# An antibody Fv against an ArsR family transcriptional regulator

The target is an ArsR family transcriptional regulator from Micrococcaceae, possibly a single domain of it: MPKKVRPVDPEWSQDLDAALVAYGTAVRMQILRHLRIKGPSMRYQIAESTGISQSVLVQSLGKLESVGVIEANLPASERSTRALTYSLNRPRAEHLLRLVQKYVHGRGEMPPVPQGQAEIPK

The starting antibody Fv has this sequence: VH: EVQLVQSGPEVKKPGASIKVSCRASGYTDLYFDLTWVRQAPGQGLEWMGWIYLKPGVTNSAQKFQGRVTMTTDTSTSTAYMEVRSLRSDDTAVYYCARDDYGESPDDWKSYWGQGTLVTVSS VL: DIVMTQSPLSLPVTLGQPASISCRSSRGLELDDDVDILNWFQQRPGQSPRRLIHNANKRDSGVPDRFSGSGSRTDFTLKISRVEAEDVGVYYCMQDIQQPYTFGQGTKVEIK

Computed backbone of the complex, before any changes:
């Protein structure tokens, strides 16, 4: 992974990290959009709709599931044995989007004085 | 144990058709994709397309659209690929393959059929 | 289409010595700044291909740790730290980020 210095900011929650996972790439956004519009889907339905390759889908769906914005209908131990579908966790996905909006807009809160970090502000 | 077993070698004349079979065994269900790849003698690999065994949804490379039909028979767990209007440059070993995506990237594995030699000679 | 270019195309090696194979793509293979969608395959003489590496640097299950992948964006390398007799064969890089999925020309590894 590229190394970046990230500011220490008490307004930066773990859920903002999850939001970057969910919405930080075009591919993951396309998957979420497909599930929002088409509903619960198997991997091939997502591939057919989006043009995303099977290997990229497997990886991207895993990342989206790890942050809770999508849910699988089967536990991990059963996935190679039955029809696996994914669905959008709409409350979670909307929550993460709203957190991004609130953070970027600075909703009336002052950032605290940075502590102990060595970075150059932009 | 996962196995992909393909039909035997065939010799065809230009203009004929060939239907290569790939039987999947060792799986509890058929909700996965198979990839078709060919290799001309002494040459590299060429991706042809994929098919989900159930329900038989396909995607083929544009180069082969119009000449290639991929089908399935779920009762025998078998995928088929038919190439029509054969030309001498269709002489190749035809492979079916499947990727198995485990719970982590360290668990990924590929399975390949033994290959089917199709010789087109005039 | 994404063109995959390997070098060298023929690689004679001595048993126990390292080997290195380069692959360049005509377009970036990064899914995001996080991962590159690049595979390496091995095809031993008379056998079907076998994937060794996915995502540029992740070994498939059961692949010996003498095989490693590196690189990003358009430039990738497969390394064998110490070549063994069973490593003879042709090695292919392959992208599956965008259809049509494409392979490099192959690099034939032979023991001197």
């Amino acid at each position: 992974m590229p190394k970046k210095v990230r500011p220490v900011d008490p307004e930066w929650s773990q859920d903002l990290d999850a939001a970057l996972v969910a919405y930080g790439t075009a591919v993951r956004m396309q998957i979420l959009r497909h599930l929002r519009i088409k509903g619960p889907s198997m991997r091939y339905q997502i591939a057919e709709s989006t043009g995303i390759s099977q290997s990229v889908l497997v990886q991207s769906l895993g990342k989206l599931e790890s942050v809770g914005v999508i849910e699988a209908n089967l536990p991990a131990s059963e996935r190679s044995t039955r029809a696996l579908t994914y669905s959008l966790n709409r409350p979670r996905a909307e929550h993460l989007l709203r957190l991004v909006q609130k953070y970027v807009h600075g909703r009336g809160e002052m950032p605290p004085v940075p502590q102990g970090q060595a970075e150059i502000p932009k | 144990e996962v196995q992909l077993v393909q039909s035997g070698p065939e010799v065809k004349k230009p203009g004929a058709s060939i239907k290569v079979s790939c039987r999947a065994s060792g799986y509890t269900d058929l909700y996965f994709d198979l990839t078709w790849v060919r290799q001309a003698p002494g040459q590299g690999l060429e991706w042809m397309g994929w098919i989900y065994l159930k329900p038989g949804v396909t995607n083929s490379a544009q180069k082969f659209q119009g000449r290639v039909t991929m089908t399935t028979d779920t009762s025998t767990s078998t995928a088929y690929m038919e190439v029509r209007s054969l030309r001498s440059d269709d002489t190749a070993v035809y492979y079916c393959a499947r990727d198995d995506y485990g719970e982590s990237p360290d668990d990924w594995k590929s399975y390949w059929g033994q290959g089917t030699l199709v010789t087109v000679s005039s | 289409d994404i063109v995959m270019t390997q070098s060298p195309l023929s690689l004679p090696v001595t048993l126990g010595q390292p080997a290195s194979i380069s692959c360049r793509s005509s377009r970036g293979l990064e899914l995001d700044d996080d991962v590159d969608i690049l595979n390496w395959f091995q095809q031993r003489p008379g056998q079907s291909p076998r994937r060794l590496i996915h995502n540029a640097n992740k070994r498939d299950s059961g692949v010996p740790d003498r095989f490693s992948g590196s690189g990003s964006r358009t430039d990738f390398t497969l390394k064998i730290s110490r070549v063994e007799a069973e490593d003879v064969g042709v090695y292919y890089c392959m992208q599956d980020i965008q259809q049509p999925y494409t392979f490099g020309q192959g690099t034939k590894v032979e023991i001197k």

Residues are numbered sequentially along each chain, with HC marking the antibody's heavy chain and LC its light chain. All structures and binding outcomes here come from computation, and none has been measured.

The site is largely helical, with loops at its edges. HC Y52, P55 and V57 gather around target Y44, beside a salt bridge from HC D33 to target R43, while CDR-H1 reaches the target loop at T81 to A83. CDR-H3 and CDR-L3 meet the target between S53 and V58, and CDR-L1 covers target T25, V27, V56, Q59 and K63. Each mutant is made from the reference, the best design so far, and compared with it.

## CDR-L1 and CDR-H2 at the target surface

LC D33->E leaves predicted affinity about where it was. The aspartate has no steady target contact, whereas the longer glutamate reaches target K4. Its neighbour LC D32 leaves target T25 and pairs with K63. These changes bring no clear net benefit, and the starting design remains the reference.

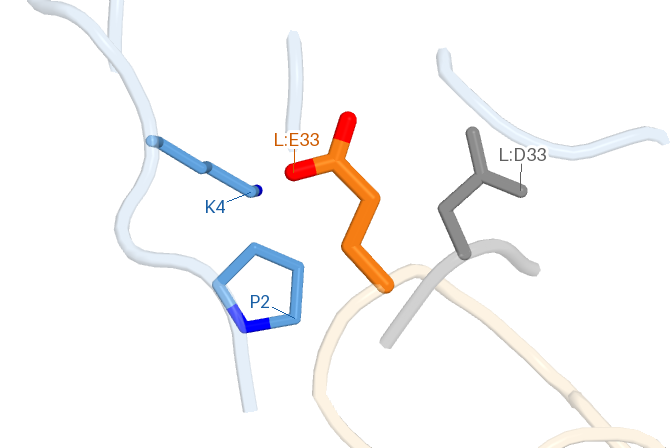
LC D33->E near target P2 and K4, with the old side chain gray, the new one orange and target residues blue. Each close-up shows one of several predicted models, with close polar atoms joined by dashes; some don't hold up in repeat predictions, and the text doesn't count them.

HC Y52->L is predicted to bind much more weakly. The tyrosine rests against target Y44, but with leucine there is no reliable model of the complex. A branched aliphatic group may be a poor substitute for a flat ring, though no contacts are available to confirm this.

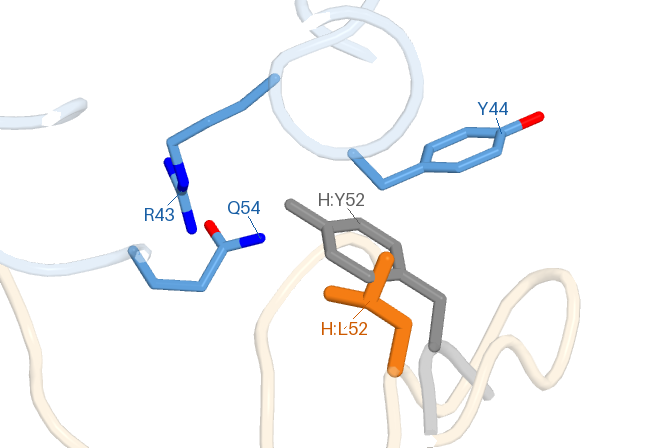
HC Y52->L with target R43, Y44 and Q54.

With LC V35->T, the modelled interaction gets stronger, and this mutant becomes the reference. Valine sits against target Q59, while threonine only grazes Q59 and K63. Exchanging a methyl for a hydroxyl plausibly suits these polar neighbours. Elsewhere, HC Y52 gains a hydrogen bond to target Q54, and HC D29 loses one to the target T81 backbone. LC D32 again trades target T25 for K63, but it also did so in the neutral LC D33->E mutant, so that alone is unlikely to explain the gain.

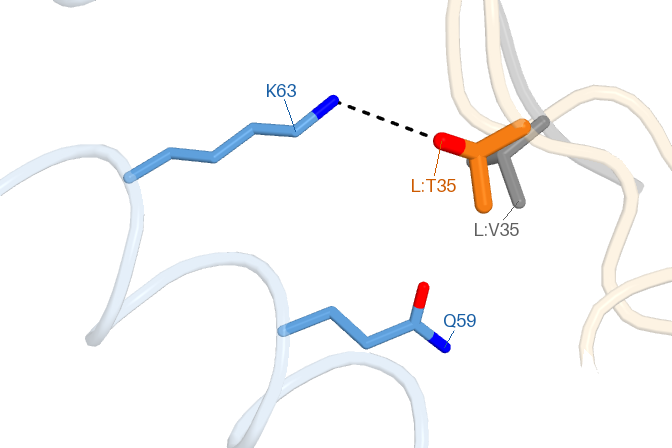
LC V35->T with target Q59 and K63.

## The patch around target Y44

HC Y52->E is expected to reduce affinity sharply. In the reference, the tyrosine lies against target Y44 and Q54 and hydrogen-bonds to R43 and Q54. Glutamate might seem a natural partner for R43, yet it yields no dependable bound structure. Charge apparently cannot replace the ring, and HC D33 already offers that arginine a carboxylate.

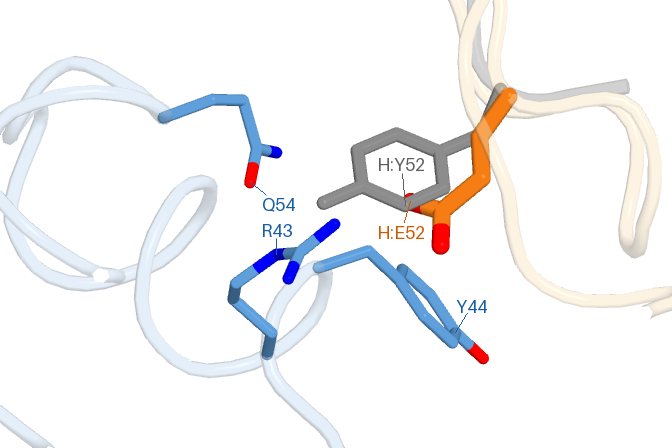
HC Y52->E with target R43, Y44 and Q54.

The HC Y52->S mutant is predicted to bind more weakly. Serine still touches target Y44, but its short side chain loses the hydrogen bonds and the contact with Q54. HC W50 picks up target Y44 and A47, while HC V57 loses Y44. The tryptophan may partly compensate for the missing ring.

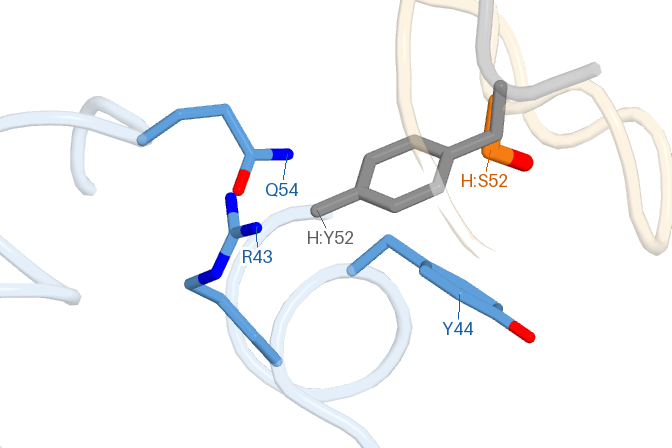
HC Y52->S with target R43, Y44 and Q54.

For HC Y52->R, the modelled interaction gets far weaker. The tyrosine's contacts with target R43, Y44 and Q54 give way to an uncertain binding arrangement. Arginine can stack on aromatic rings, but here it would put a positive charge near target R43, a possible added cost to losing the tyrosine.

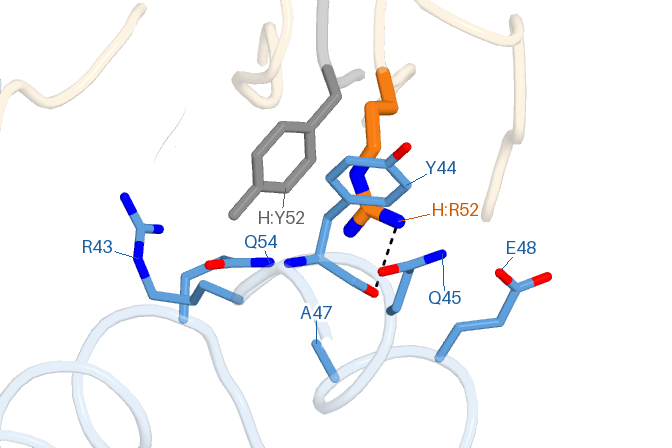
HC Y52->R with target R43, Y44, Q45, A47, E48 and Q54.

HC Y52->F is expected to enhance affinity and is carried into the reference. Phenylalanine gives up the hydroxyl's hydrogen bonds but fits against target R43, Y44 and Q54. LC Y101 also gains a hydrogen bond to the target Q54 backbone. The ring therefore appears to be what matters. A hydroxyl must shed water to enter an interface, and its new hydrogen bonds may not repay that cost.

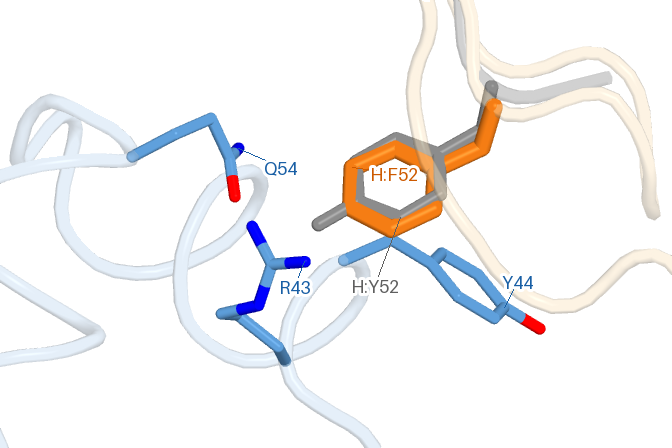
HC Y52->F with target R43, Y44 and Q54.

## Around target R28, K63 and Q54

LC D32->T is predicted to bind far more weakly. The aspartate now forms salt bridges with target R28 and K63, whereas neutral threonine merely brushes T25 and R28. Hydrogen bonds from LC T35 to target K63 and from LC Y101 to the target Q54 backbone also disappear. These basic target residues seem to need a negative partner.

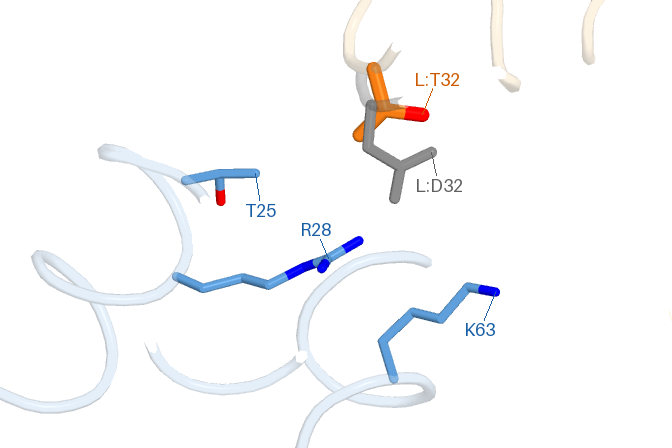
LC D32->T with target T25, R28 and K63.

A large drop in predicted affinity follows HC F52->G. Glycine removes the ring that covers target R43, Y44 and Q54, leaving only a faint contact with Y44. HC W50 shifts from target Q54 to Y44, and the HC K54 backbone bonds to Y44, but HC D29 and E103 lose contacts with target R82 and A76, respectively. The rearrangement apparently cannot make up for the empty space.

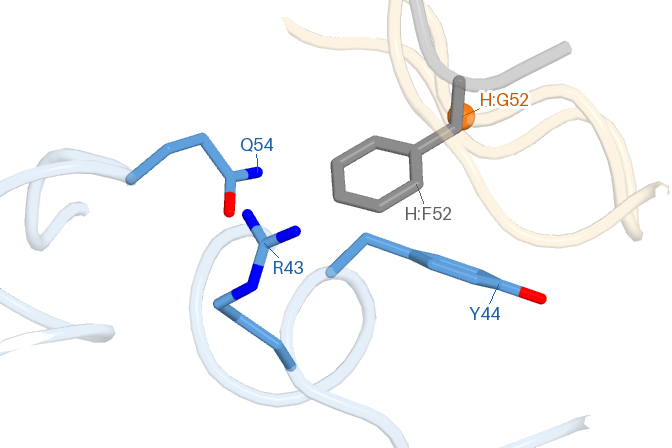
HC F52->G with target R43, Y44 and Q54.

LC Y101->E, in CDR-L3, is predicted to bind more tightly and joins the reference. The tyrosine touches target S53 and hydrogen-bonds to the Q54 backbone, while glutamate has no lasting target contact. LC Q99 takes over target S53 and HC D33 settles against Q54, although HC E103 loses target A76 and LC T35 loses its bond to K63. Removing a bulky ring may let neighbours fit better, or the charge may suit a basic site, but the contacts do not settle the cause.

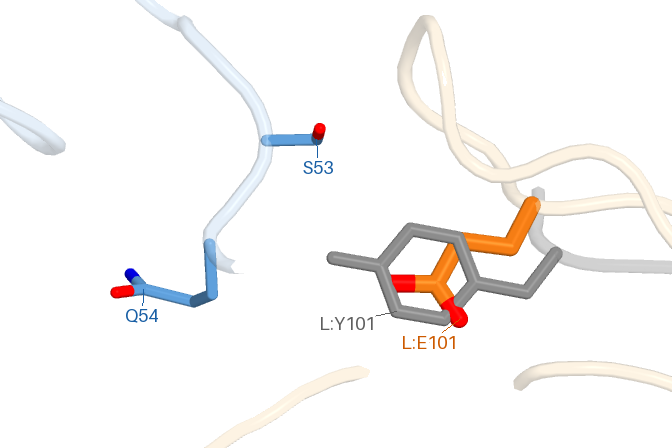
LC Y101->E with target S53 and Q54.

## The CDR-H2 loop beside target Y44

With HC P55->G, the modelled interaction gets weaker. Proline lies against target Y44, and glycine makes no persistent contact. HC D33 and W50 move onto Y44 as HC V57 leaves it, and HC F52 exchanges target R43 and Q54 for M42. Proline restricts the backbone, so it probably helps hold this loop in shape.

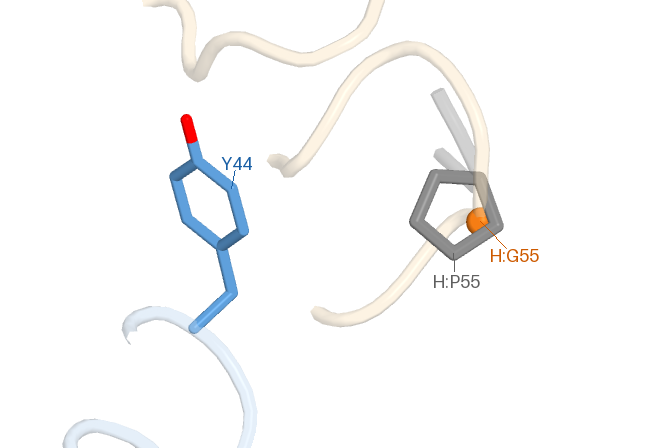
HC P55->G with target Y44.

HC P55->L is expected to reduce affinity greatly. Leucine keeps proline's contact with target Y44, yet HC F52 again loses target R43 and Q54, and HC W50 moves from Q54 to Y44. New contacts from HC W108 and LC D96 to target S55 do not compensate. Both replacements suggest that proline's compact, rigid shape positions the nearby phenylalanine, which hydrophobicity alone cannot do.

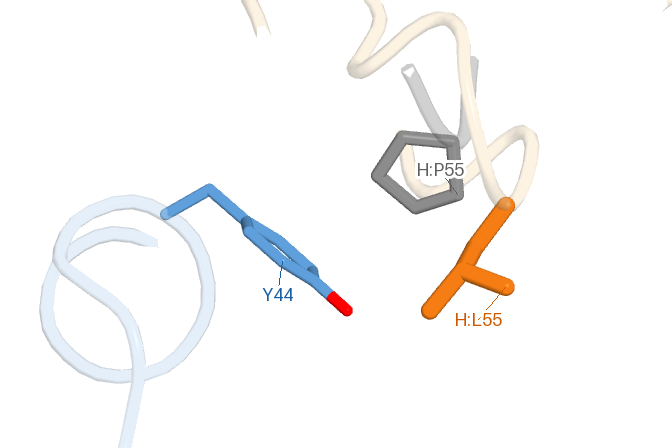
HC P55->L with target Y44.

## Target V27 and V56

The LC L31->Q mutant is predicted to bind more weakly. Leucine nestles against target V27 and V56, whereas glutamine only skims them, along with T25, R28 and S60. HC E103 regains target A76, but a polar amide is probably a poor match for the valines.

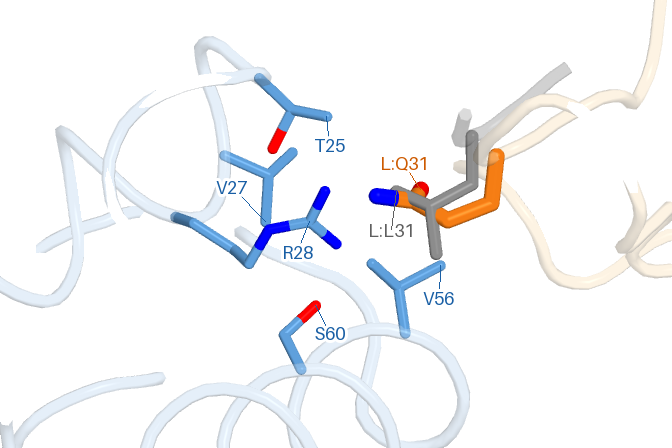
LC L31->Q with target T25, V27, R28, V56 and S60.

LC L31->M makes little difference to predicted binding, so the reference keeps leucine. Methionine retains target V56 and reaches Q59 in place of V27. LC I37 loses target V56, while the LC I97 backbone gains a hydrogen bond to target S53. Taken with the glutamine result, this suggests a need for nonpolar bulk with some freedom in shape.

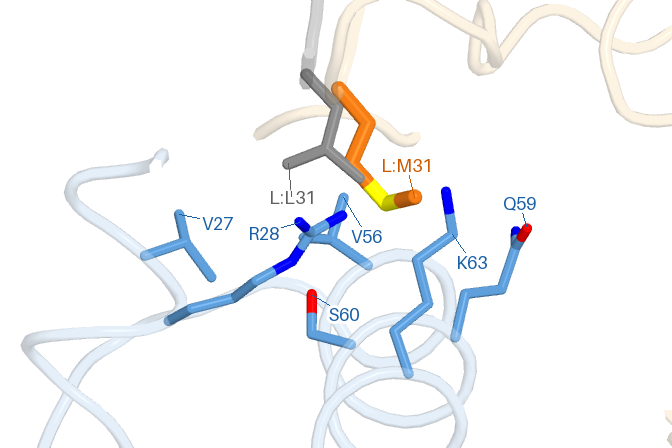
LC L31->M with target V27, R28, V56, Q59, S60 and K63.

## The target's loops and basic residues

Predicted affinity is essentially unchanged by HC D29->L, which is not retained. Aspartate touches target T81, and leucine spreads across S80, T81 and R82. More contact need not help, perhaps because this polar loop offers little nonpolar surface to bury.

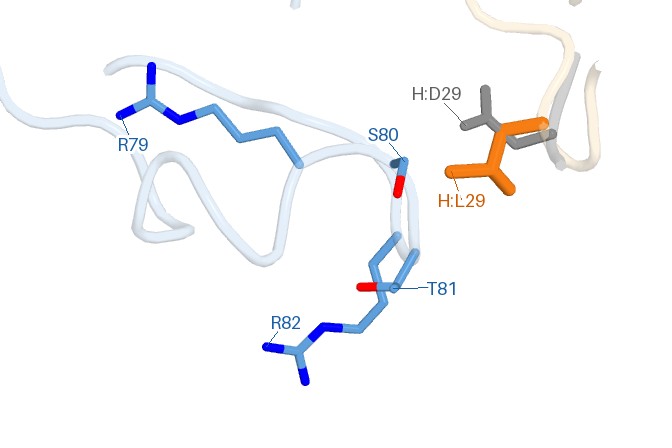
HC D29->L with target R79, S80, T81 and R82.

LC D33->E, made in the current reference, is again predicted to bind about equally well. Here the aspartate touches target K4 and its backbone hydrogen-bonds to K3, while glutamate only grazes both. These contacts near the target's N-terminus seem to contribute little, and aspartate stays.

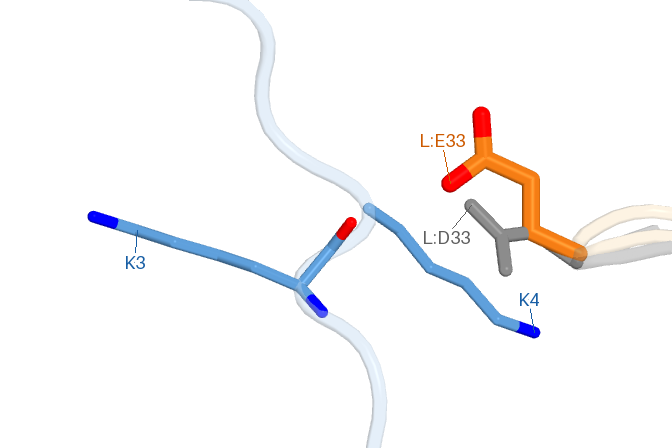
LC D33->E with target K3 and K4.

With LC D32->K, the modelled interaction gets much weaker. Lysine loses the salt bridges to target R28 and K63 and lies against T25. Among other shifts, HC D33 loses target Q54 and LC I37 loses target V56. Repulsion may contribute, but neutral threonine is also very costly, pointing to the missing carboxylate as the shared cause.

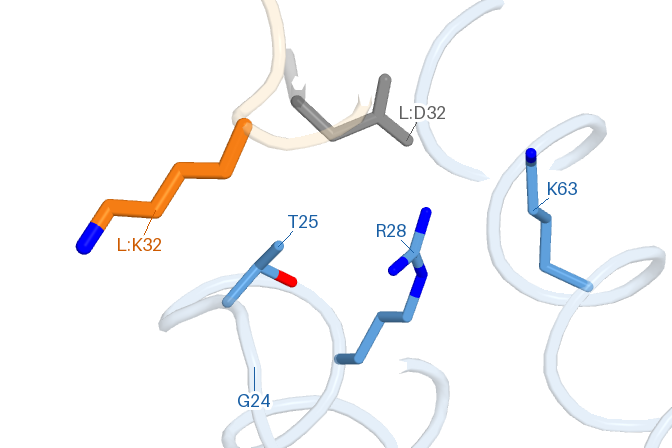
LC D32->K with target G24, T25, R28 and K63.

## The whole interface

The best design carries LC V35->T + HC Y52->F + LC Y101->E. Its interface is modelled with confidence, and it is predicted to bind much more tightly than the starting Fv.

Its sequence is: VH: EVQLVQSGPEVKKPGASIKVSCRASGYTDLYFDLTWVRQAPGQGLEWMGWIFLKPGVTNSAQKFQGRVTMTTDTSTSTAYMEVRSLRSDDTAVYYCARDDYGESPDDWKSYWGQGTLVTVSS VL: DIVMTQSPLSLPVTLGQPASISCRSSRGLELDDDTDILNWFQQRPGQSPRRLIHNANKRDSGVPDRFSGSGSRTDFTLKISRVEAEDVGVYYCMQDIQQPETFGQGTKVEIK

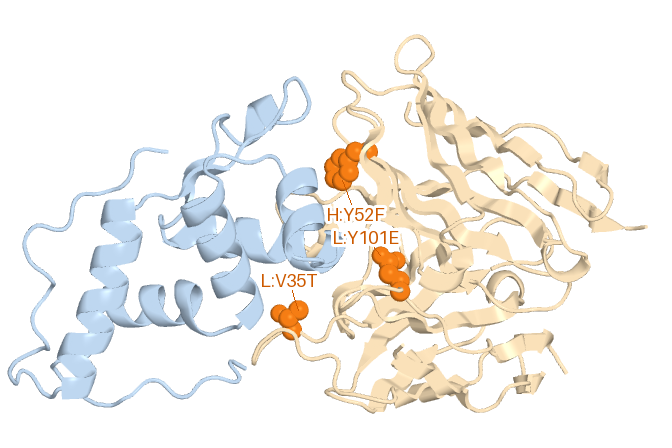
The whole final complex, with the target pale blue, the binder pale orange and side chains that differ from the start as orange spheres.

The predictions favor an aromatic ring at HC 52 against target R43, Y44 and Q54, preferably phenylalanine, supported by proline at HC 55. They also favor aspartate at LC 32 between target R28 and K63, and leucine or methionine at LC 31 by target V56. Threonine is preferred to valine at LC 35, and glutamate to tyrosine at LC 101, though the reasons are less certain. The salt bridge from HC D33 to target R43 is present in both the starting and final models, but its contribution is untested.

The changes at HC 29 and LC 33, on the rim, have little predicted effect. The ones to avoid are nonaromatic residues at HC 52, glycine or leucine at HC 55, a polar amide at LC 31, and loss or reversal of the negative charge at LC 32.